Designing a minibinder against a PAS domain-containing protein

The chemical problem on this PAS domain-containing protein is to cover a largely nonpolar patch of strand and helix while accommodating the polar and charged groups around it. Structures and binding effects here are all computed, and nothing has been measured.

Target: MEEVCEQLKPILEESEQAIYVYLDDDHKICNKKFASLLGYSSAMEWSEIQESLLDTCVEDDGSRETLVSAYQNAVESFTGSCIDVTWKKKNGNNVKTKLILVPYIYNNHLFALHFVSKD

Starting binder: SNFYAEVFEVALRIAVLLIEDIIEELEPAEEDEEGEEELLERLARSIRKYDKILAAFNFESDEEDFEEKMEEFLGINADIQAELEAR

In silico complex, binder last:
Amino acid sequence: MEEVCEQLKPILEESEQAIYVYLDDDHKICNKKFASLLGYSSAMEWSEIQESLLDTCVEDDGSRETLVSAYQNAVESFTGSCIDVTWKKKNGNNVKTKLILVPYIYNNHLFALHFVSKD
Amino acid sequence: SNFYAEVFEVALRIAVLLIEDIIEELEPAEEDEEGEEELLERLARSIRKYDKILAAFNFESDEEDFEEKMEEFLGINADIQAELEAR
């Protein structure tokens, strides 16, 4: 898994879009654009957050429910999603976004790419 | 550029990278050359399906068109994954 994450990073950094990859709260990466969108100083700072992503970075219960449902669909049906999420930035302000979730399976683990676009 | 087009471009690159990594980790099993050739031909057909999806996508594509093509893309991914795991 870690070796694949290293191969993913250059691809993520070349993109014009904010992107994060999520397996769980202890195994996640993002590009600089996503970290900046949420007001973090680096991709590593965001990735090293050990608290729940849903509690730390997501603004409201509606967005949390939508993200959980999208992830469940990816796990249960291998289905992508296009959803709206309002994030909580590090400074406490929010940002409304459209998010596209794309699931992948690698070595019997599902991970999801999240492409995030500010409204 | 178009958000949906960027999503497909990146998603395809990552799918190809994962396929290549899996192929590199396939042990040169002893020697079912015909089976290996058949697998590679099926993978080539699946890769051509990716190319068709990408070529059909354009800056004027809307969310409904994107959702259709994303579903087709994920179906190809699932087919390839099942093929590799069966070996």
């Amino acid at each position: 898994m870690e070796e694949v994450c290293e191969q993913l990073k250059p691809i993520l950094e070349e993109s014009e879009q904010a992107i994060y990859v999520y397996l769980d709260d202890d195994h996640k990466i993002c590009n600089k654009k996503f970290a900046s969108l949420l007001g973090y100083s680096s991709a590593m700072e965001w990735s090293e957050i050990q608290e729940s992503l849903l509690d730390t970075c997501v603004e409201d219960d509606g967005s949390r429910e939508t993200l959980v449902s999208a992830y469940q669909n990816a796990v249960e049906s291998f289905t992508g999603s296009c959803i709206d999420v309002t994030w909580k930035k590090k400074n406490g302000n929010n940002v409304k976004t459209k998010l596209i979730l794309v699931p992948y399976i690698y070595n019997n683990h599902l991970f999801a790419l999240h492409f995030v676009s500010k409204d | 550029s178009n958000f949906y087009a960027e999503v497909f471009e990146v998603a395809l690159r990552i799918a190809v990278l994962l396929i290549e990594d899996i192929i590199e980790e396939l042990e040169p099993a002893e020697e079912d050359e015909e089976g290996e050739e058949e697998l590679l031909e099926r993978l080539a057909r699946s890769i051509r399906k990716y190319d068709k999806i990408l070529a059909a996508f354009n800056f004027e594509s809307d969310e409904e068109d994107f959702e259709e093509k994303m579903e087709e893309f994920l179906g190809i991914n699932a087919d390839i994954q099942a093929e590799l795991e069966a070996r």

The 87-residue binder meets the target with its first and third helices. Each variant is compared with the current lead, initially the starting design.

First comes I14Y with L18M. Binder Ile14 rests on target Leu8, Ile11, Tyr104 and Leu113, and binder Leu18 on target Tyr104, Tyr106 and Phe111. Predicted binding is sharply reduced, and no reliable complex emerges. Tyrosine may crowd this nonpolar groove, though methionine could also be responsible.

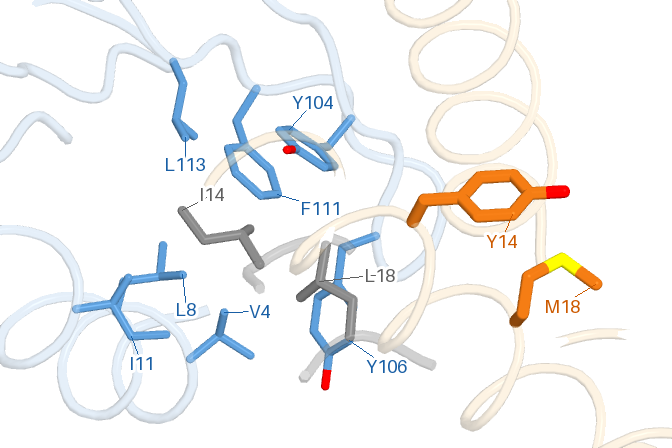
I14Y and L18M on the lead's pose near target Leu8, Ile11 and Tyr104, with old side chains gray, new ones orange and target residues blue. These views use one predicted model apiece and draw its polar contacts as dashes; the text follows the consensus of the predictions, so the two can differ.

V7R and V10Y replace binder valines that both touch target Phe115, with Val7 also against target Ile100. The pair reduces predicted binding. Arg7 hydrogen-bonds to target Ser117 and Tyr10 reaches target Ile11, Glu14 and Ser15, but binder Phe3 loses target Gln17 and Phe115. The larger side chains may be displacing their neighbor.

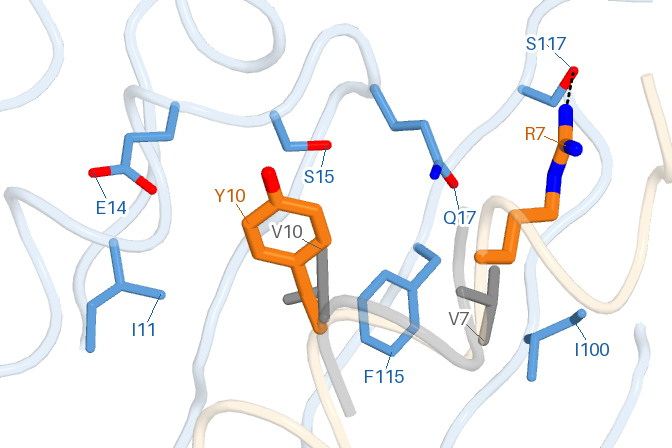
V7R and V10Y near target Ile11, Ile100, Phe115 and Ser117.

A78F changes a binder alanine lying against the target's Phe78. Predicted binding is greatly reduced, leaving the placement uncertain. Perhaps a broad, rigid ring cannot settle against this loop.

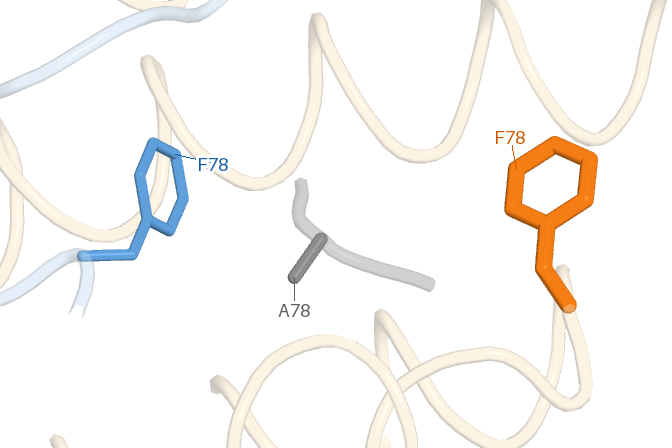
A78F on the lead's pose beside target Phe78.

Next, F3Y accompanies R13V. Binder Phe3 nestles among target Gln17, Lys98, Ile100, Phe115 and Ser117, while binder Arg13 touches target Ile11 and forms a salt bridge with Glu14. Predicted binding is strongly reduced, with no trustworthy pose. Either burying a hydroxyl or removing the charge pair could explain it.

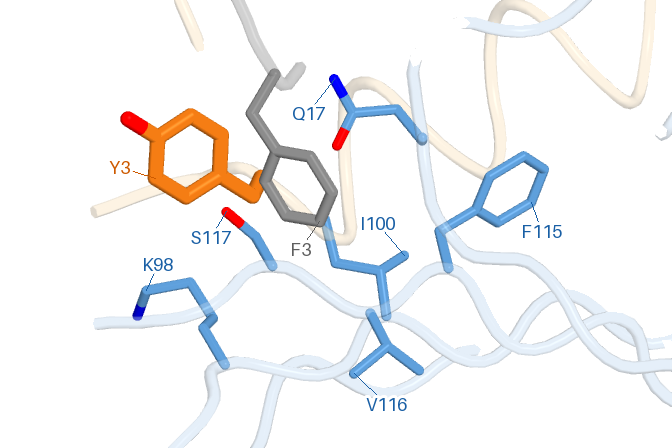
F3Y on the lead's pose among target Gln17, Ile100 and Phe115.

E6L and L18Y alter binder Glu6, next to target Gln17, and Leu18, against the target's aromatic cluster. This variant has much reduced predicted binding and no dependable docking arrangement. Leucine cannot hydrogen-bond to the polar loop and tyrosine may crowd the cluster, but their effects are inseparable.

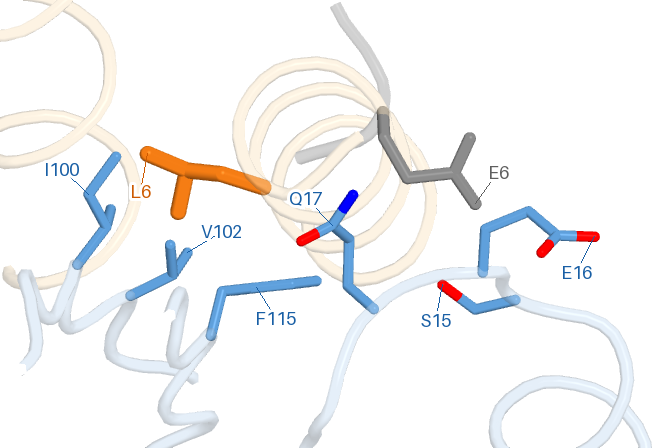
E6L on the lead's pose near target Ser15, Glu16 and Gln17.

L74I is paired with Q81D. Binder Leu74 contacts target Phe78, Thr79 and Pro103, and binder Gln81 only grazes target Ile105. Predicted binding is severely reduced, and the pose is unresolved. Isoleucine branches close to the backbone, which may suit this helical position poorly, although it is not tested alone.

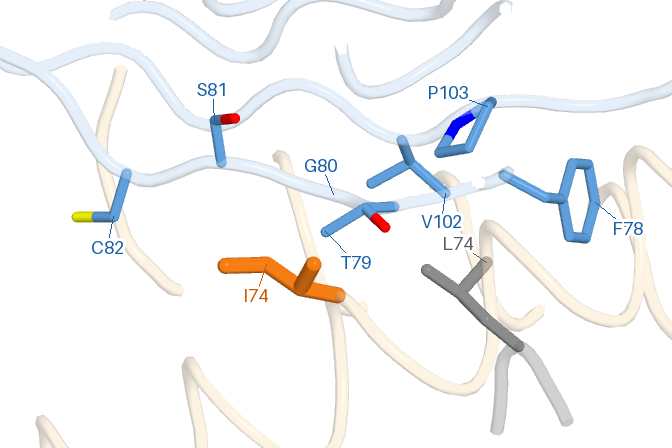
L74I on the lead's pose near target Phe78, Thr79 and Pro103.

E63D and F66I shorten binder Glu63, salt-bridged to target Lys98, and Phe66, which leans on target Ile100. Predicted binding is reduced. The model cannot place the binder securely, so lost reach at either position is only a guess.

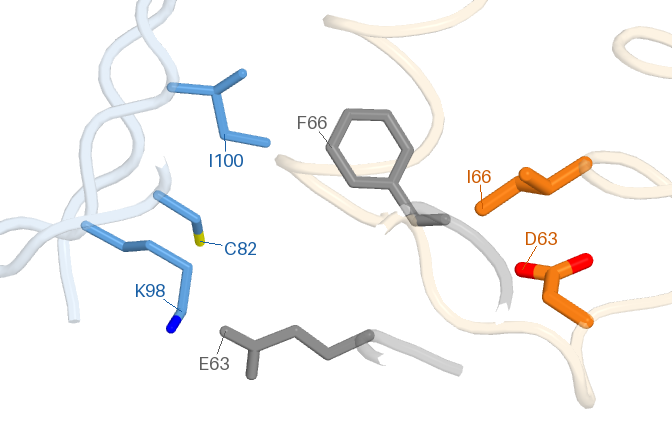
E63D and F66I on the lead's pose near target Lys98 and Ile100.

N77D acts on a binder asparagine that just brushes target Phe78 and Tyr104. The result is greatly reduced predicted binding, without a convincing pose. Since the shape hardly changes, the likely cost is a negative charge, or a missing hydrogen-bond donor, beside this aromatic surface.

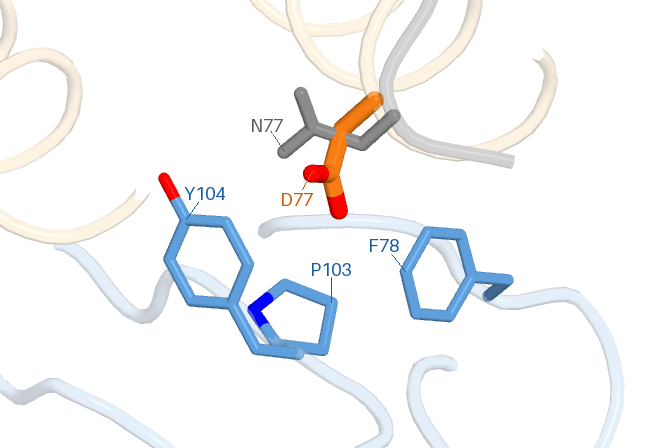
N77D near target Phe78, Pro103 and Tyr104.

S61N sits in a binder loop, where the serine has no persistent target contact. Predicted binding is improved, and this becomes the current lead. Asn61 also stays clear of the target, so contacts do not explain the gain.

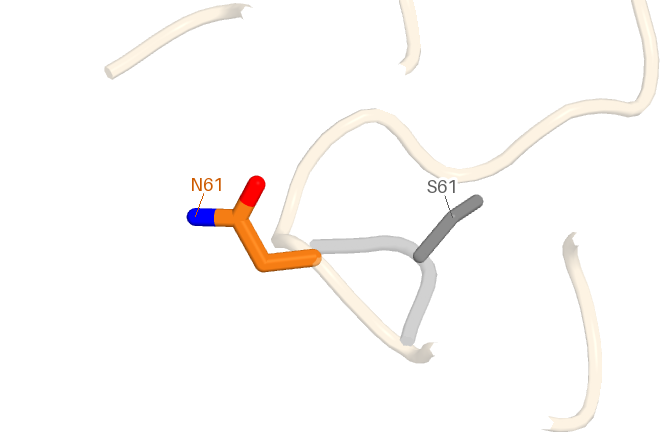
S61N with the old binder laid onto the new pose and no target residue close enough to draw.

R13K exchanges the binder arginine that meets target Ile11 and Glu14. Predicted binding is essentially unchanged, so arginine stays. Lysine preserves both the packing and the salt bridge, suggesting that either long, positive side chain serves.

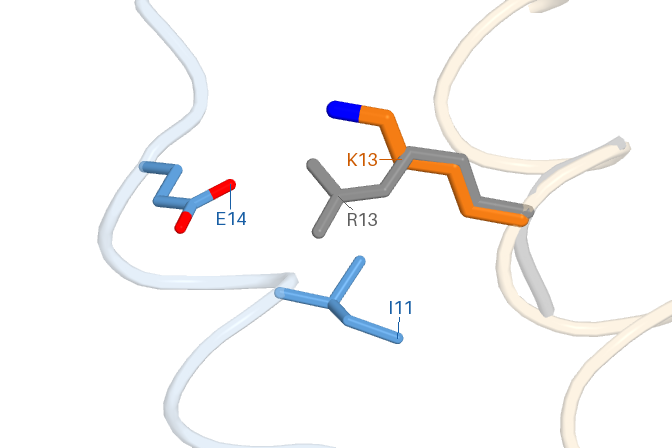
R13K beside target Ile11 and Glu14.

N2L and F3I change binder Asn2, which has no lasting target contact, and Phe3, in its pocket around target Ile100 and Phe115. Together they leave predicted binding heavily reduced and the complex ill-defined. Isoleucine probably fills the pocket less well than a flat ring, though Leu2 may contribute.

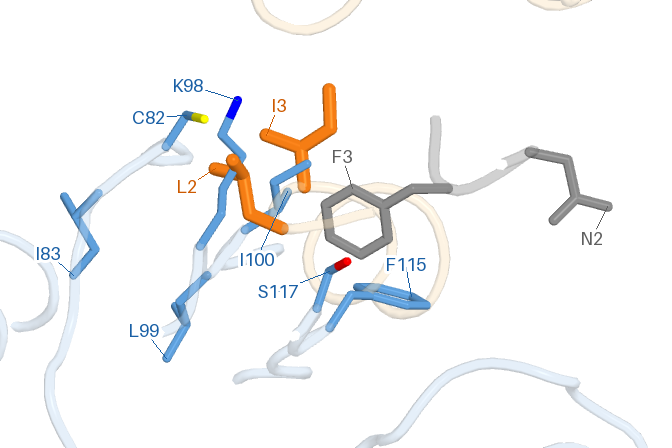
N2L and F3I on the lead's pose near target Lys98, Ile100 and Phe115.

L17M replaces a binder leucine touching target Gln7. Predicted binding is about the same, and leucine is retained. Met17 additionally reaches target Leu8, while the binder's hydrogen bond from Asp21 moves from target Tyr106 to Gln7 and its Glu63 salt bridge disappears. These shifts may cancel out.

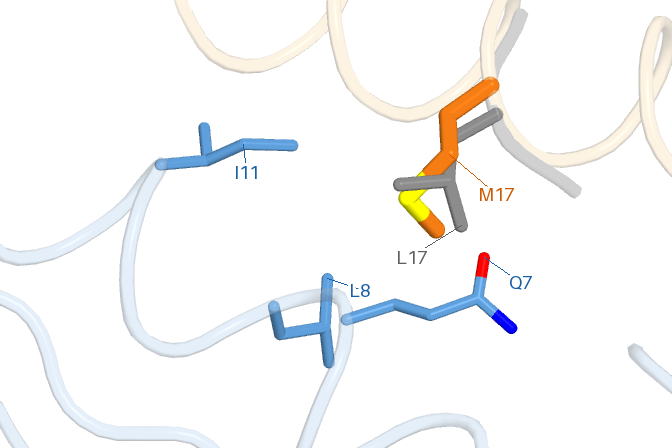
L17M near target Gln7, Leu8 and Ile11.

D21Y comes with L74F. Binder Asp21 hydrogen-bonds to target Tyr106, and Leu74 currently touches target Thr79 and Pro103. The combination leaves predicted binding roughly unchanged and is not kept. Tyr21 lies against target Gln7 and Tyr106, and Phe74 against target Gly80, Val102 and Pro103. Binder Met70 loses Val102, so the rings may largely redistribute packing.

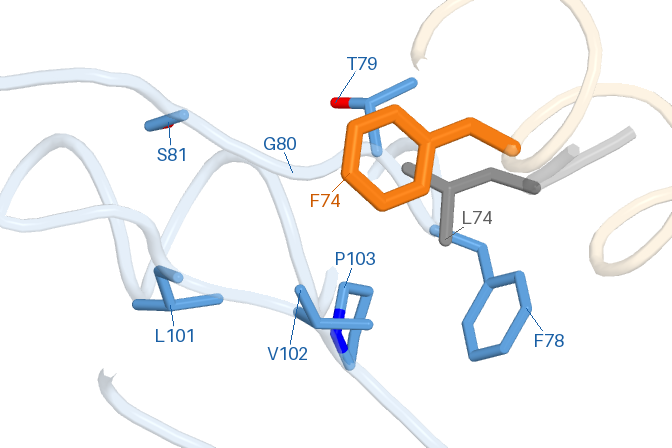
L74F near target Gly80, Val102 and Pro103.

D21L and A78R replace that same binder aspartate at target Tyr106 and the alanine at target Phe78. Predicted binding is improved, making this the current lead. Leu21 rests on Tyr106, whose hydrogen bond passes to binder Glu25. Arg78 lies along target Phe78 and hydrogen-bonds to its backbone, plausibly because a flexible chain can adapt where a ring could not. Either substitution may carry the gain, which comes despite losing the Glu63 salt bridge.

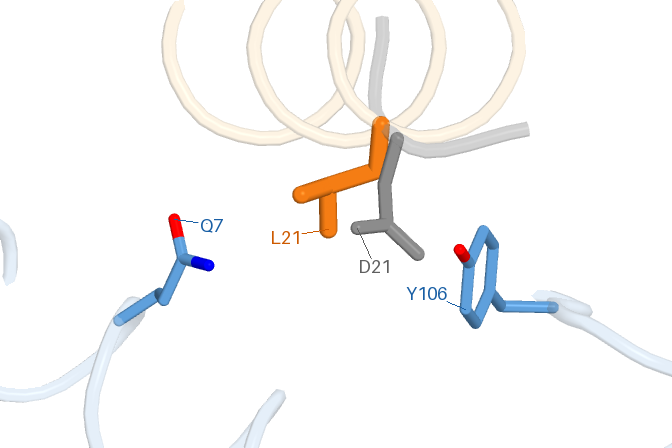
D21L near target Gln7 and Tyr106.

A11K and L74Y alter binder Ala11, whose backbone hydrogen-bonds to target Tyr104, and Leu74, against target Phe78, Thr79 and Pro103. Predicted binding is drastically reduced, and no pose is credible. Lysine may lack room, or the hydroxyl may be unwelcome where phenylalanine was tolerated.

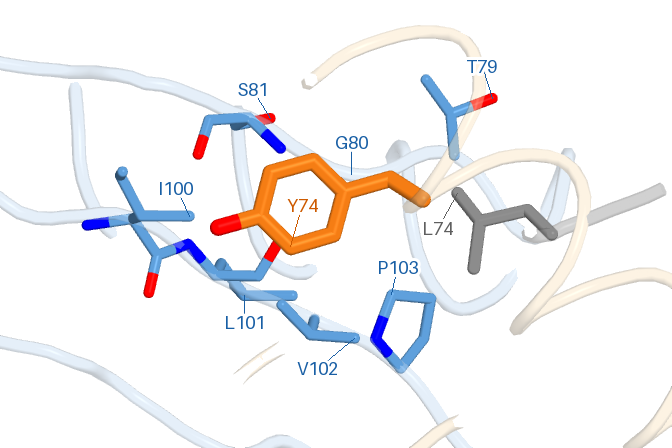
L74Y on the lead's pose near target Thr79, Val102 and Pro103.

V7T and F66Y add hydroxyls at binder positions that both touch target Ile100, with Val7 also on target Phe115. Predicted binding is virtually unchanged, so the lead stands. Both keep their packing, and Thr7 hydrogen-bonds to target Gln17 while binder Glu6 stops doing so, apparently an even trade.

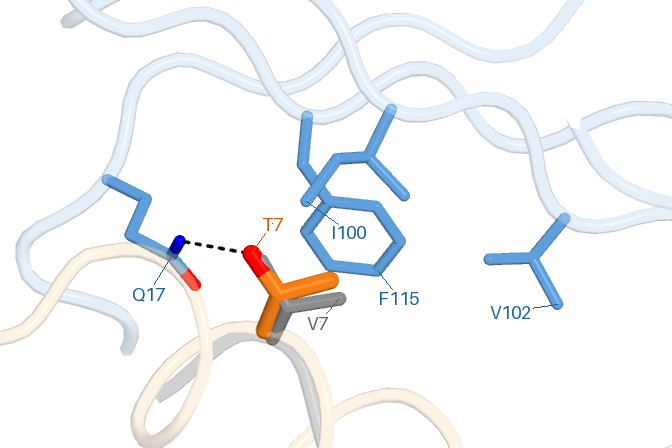
V7T near target Gln17, Ile100 and Phe115.

G35S is combined with Q81D. Binder Gly35, in the second helix, makes no regular target contact, and Gln81 skims target Ile105 and Asn108. The variant shows improved predicted binding and becomes the current lead. Ser35 remains off the interface, while Asp81 settles against Ile105. Binder Glu6 now hydrogen-bonds to target Ser15 and the Glu16 backbone, and target Tyr104 trades binder Ala11 and Ile14 for Ala15. A slight repositioning may be responsible, but neither substitution is isolated. Tolerance of Asp81 here casts suspicion on L74I in their earlier pairing.

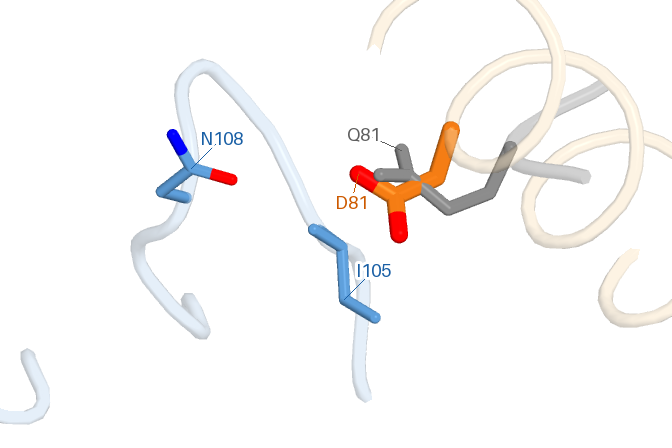
Q81D near target Ile105 and Asn108.

A15L enlarges the binder alanine now resting on target Tyr104. Predicted binding is sharply reduced. Leu15 scarcely reaches that ring, and although binder Ala11 and Ile14 regain it, binder Asn77 loses both Tyr104 and a hydrogen bond to the target's Ile105 backbone. The extra bulk probably disturbs how the helices sit.

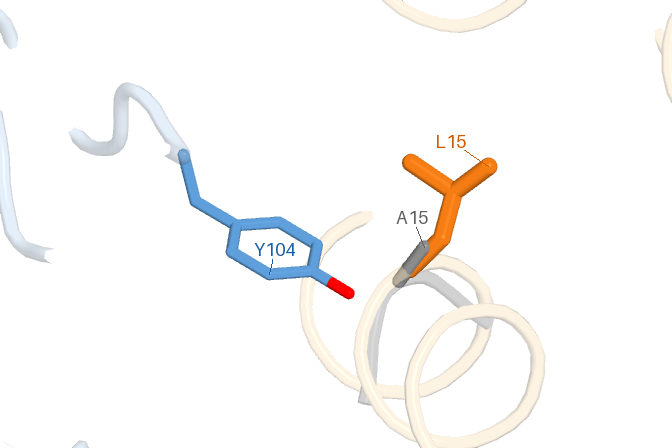
A15L beside target Tyr104.

The best design carries D21L, G35S, S61N, A78R and Q81D. Its predicted binding is greatly improved over the start, and its interface is modelled with confidence.

Final binder: SNFYAEVFEVALRIAVLLIELIIEELEPAEEDEESEEELLERLARSIRKYDKILAAFNFENDEEDFEEKMEEFLGINRDIDAELEAR

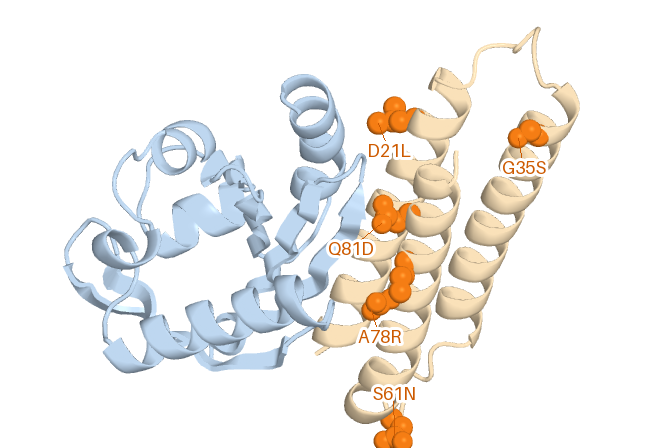
The final complex, with the target pale blue, the binder pale orange and side chains that differ from the start as orange spheres.

The predictions favor a closely fitted nonpolar core. On the binder's first helix, that means phenylalanine at 3 and compact side chains at 7 and 10 over target Ile100 and Phe115, with isoleucine at 14 and leucine at 17 and 18 along the surface from target Leu8 to Tyr106. Positions 11 and 15 appear best left as alanine. At the rim, the favored pattern has binder Glu6 near the target's Ser15 loop, arginine or lysine at 13 facing target Glu14, and leucine at 21.

On the third helix, the predictions favor an aromatic residue at 66, leucine or possibly phenylalanine at 74, neutral asparagine at 77 for the target's Ile105 backbone, and flexible arginine at 78. The salt bridge to target Lys98 seems dispensable. The clearest substitutions to avoid are A15L, N77D and A78F, each strongly unfavorable in the predictions on its own. Evidence from paired substitutions, which is less certain, also argues against replacing Phe3 or putting bulky polar side chains into the core.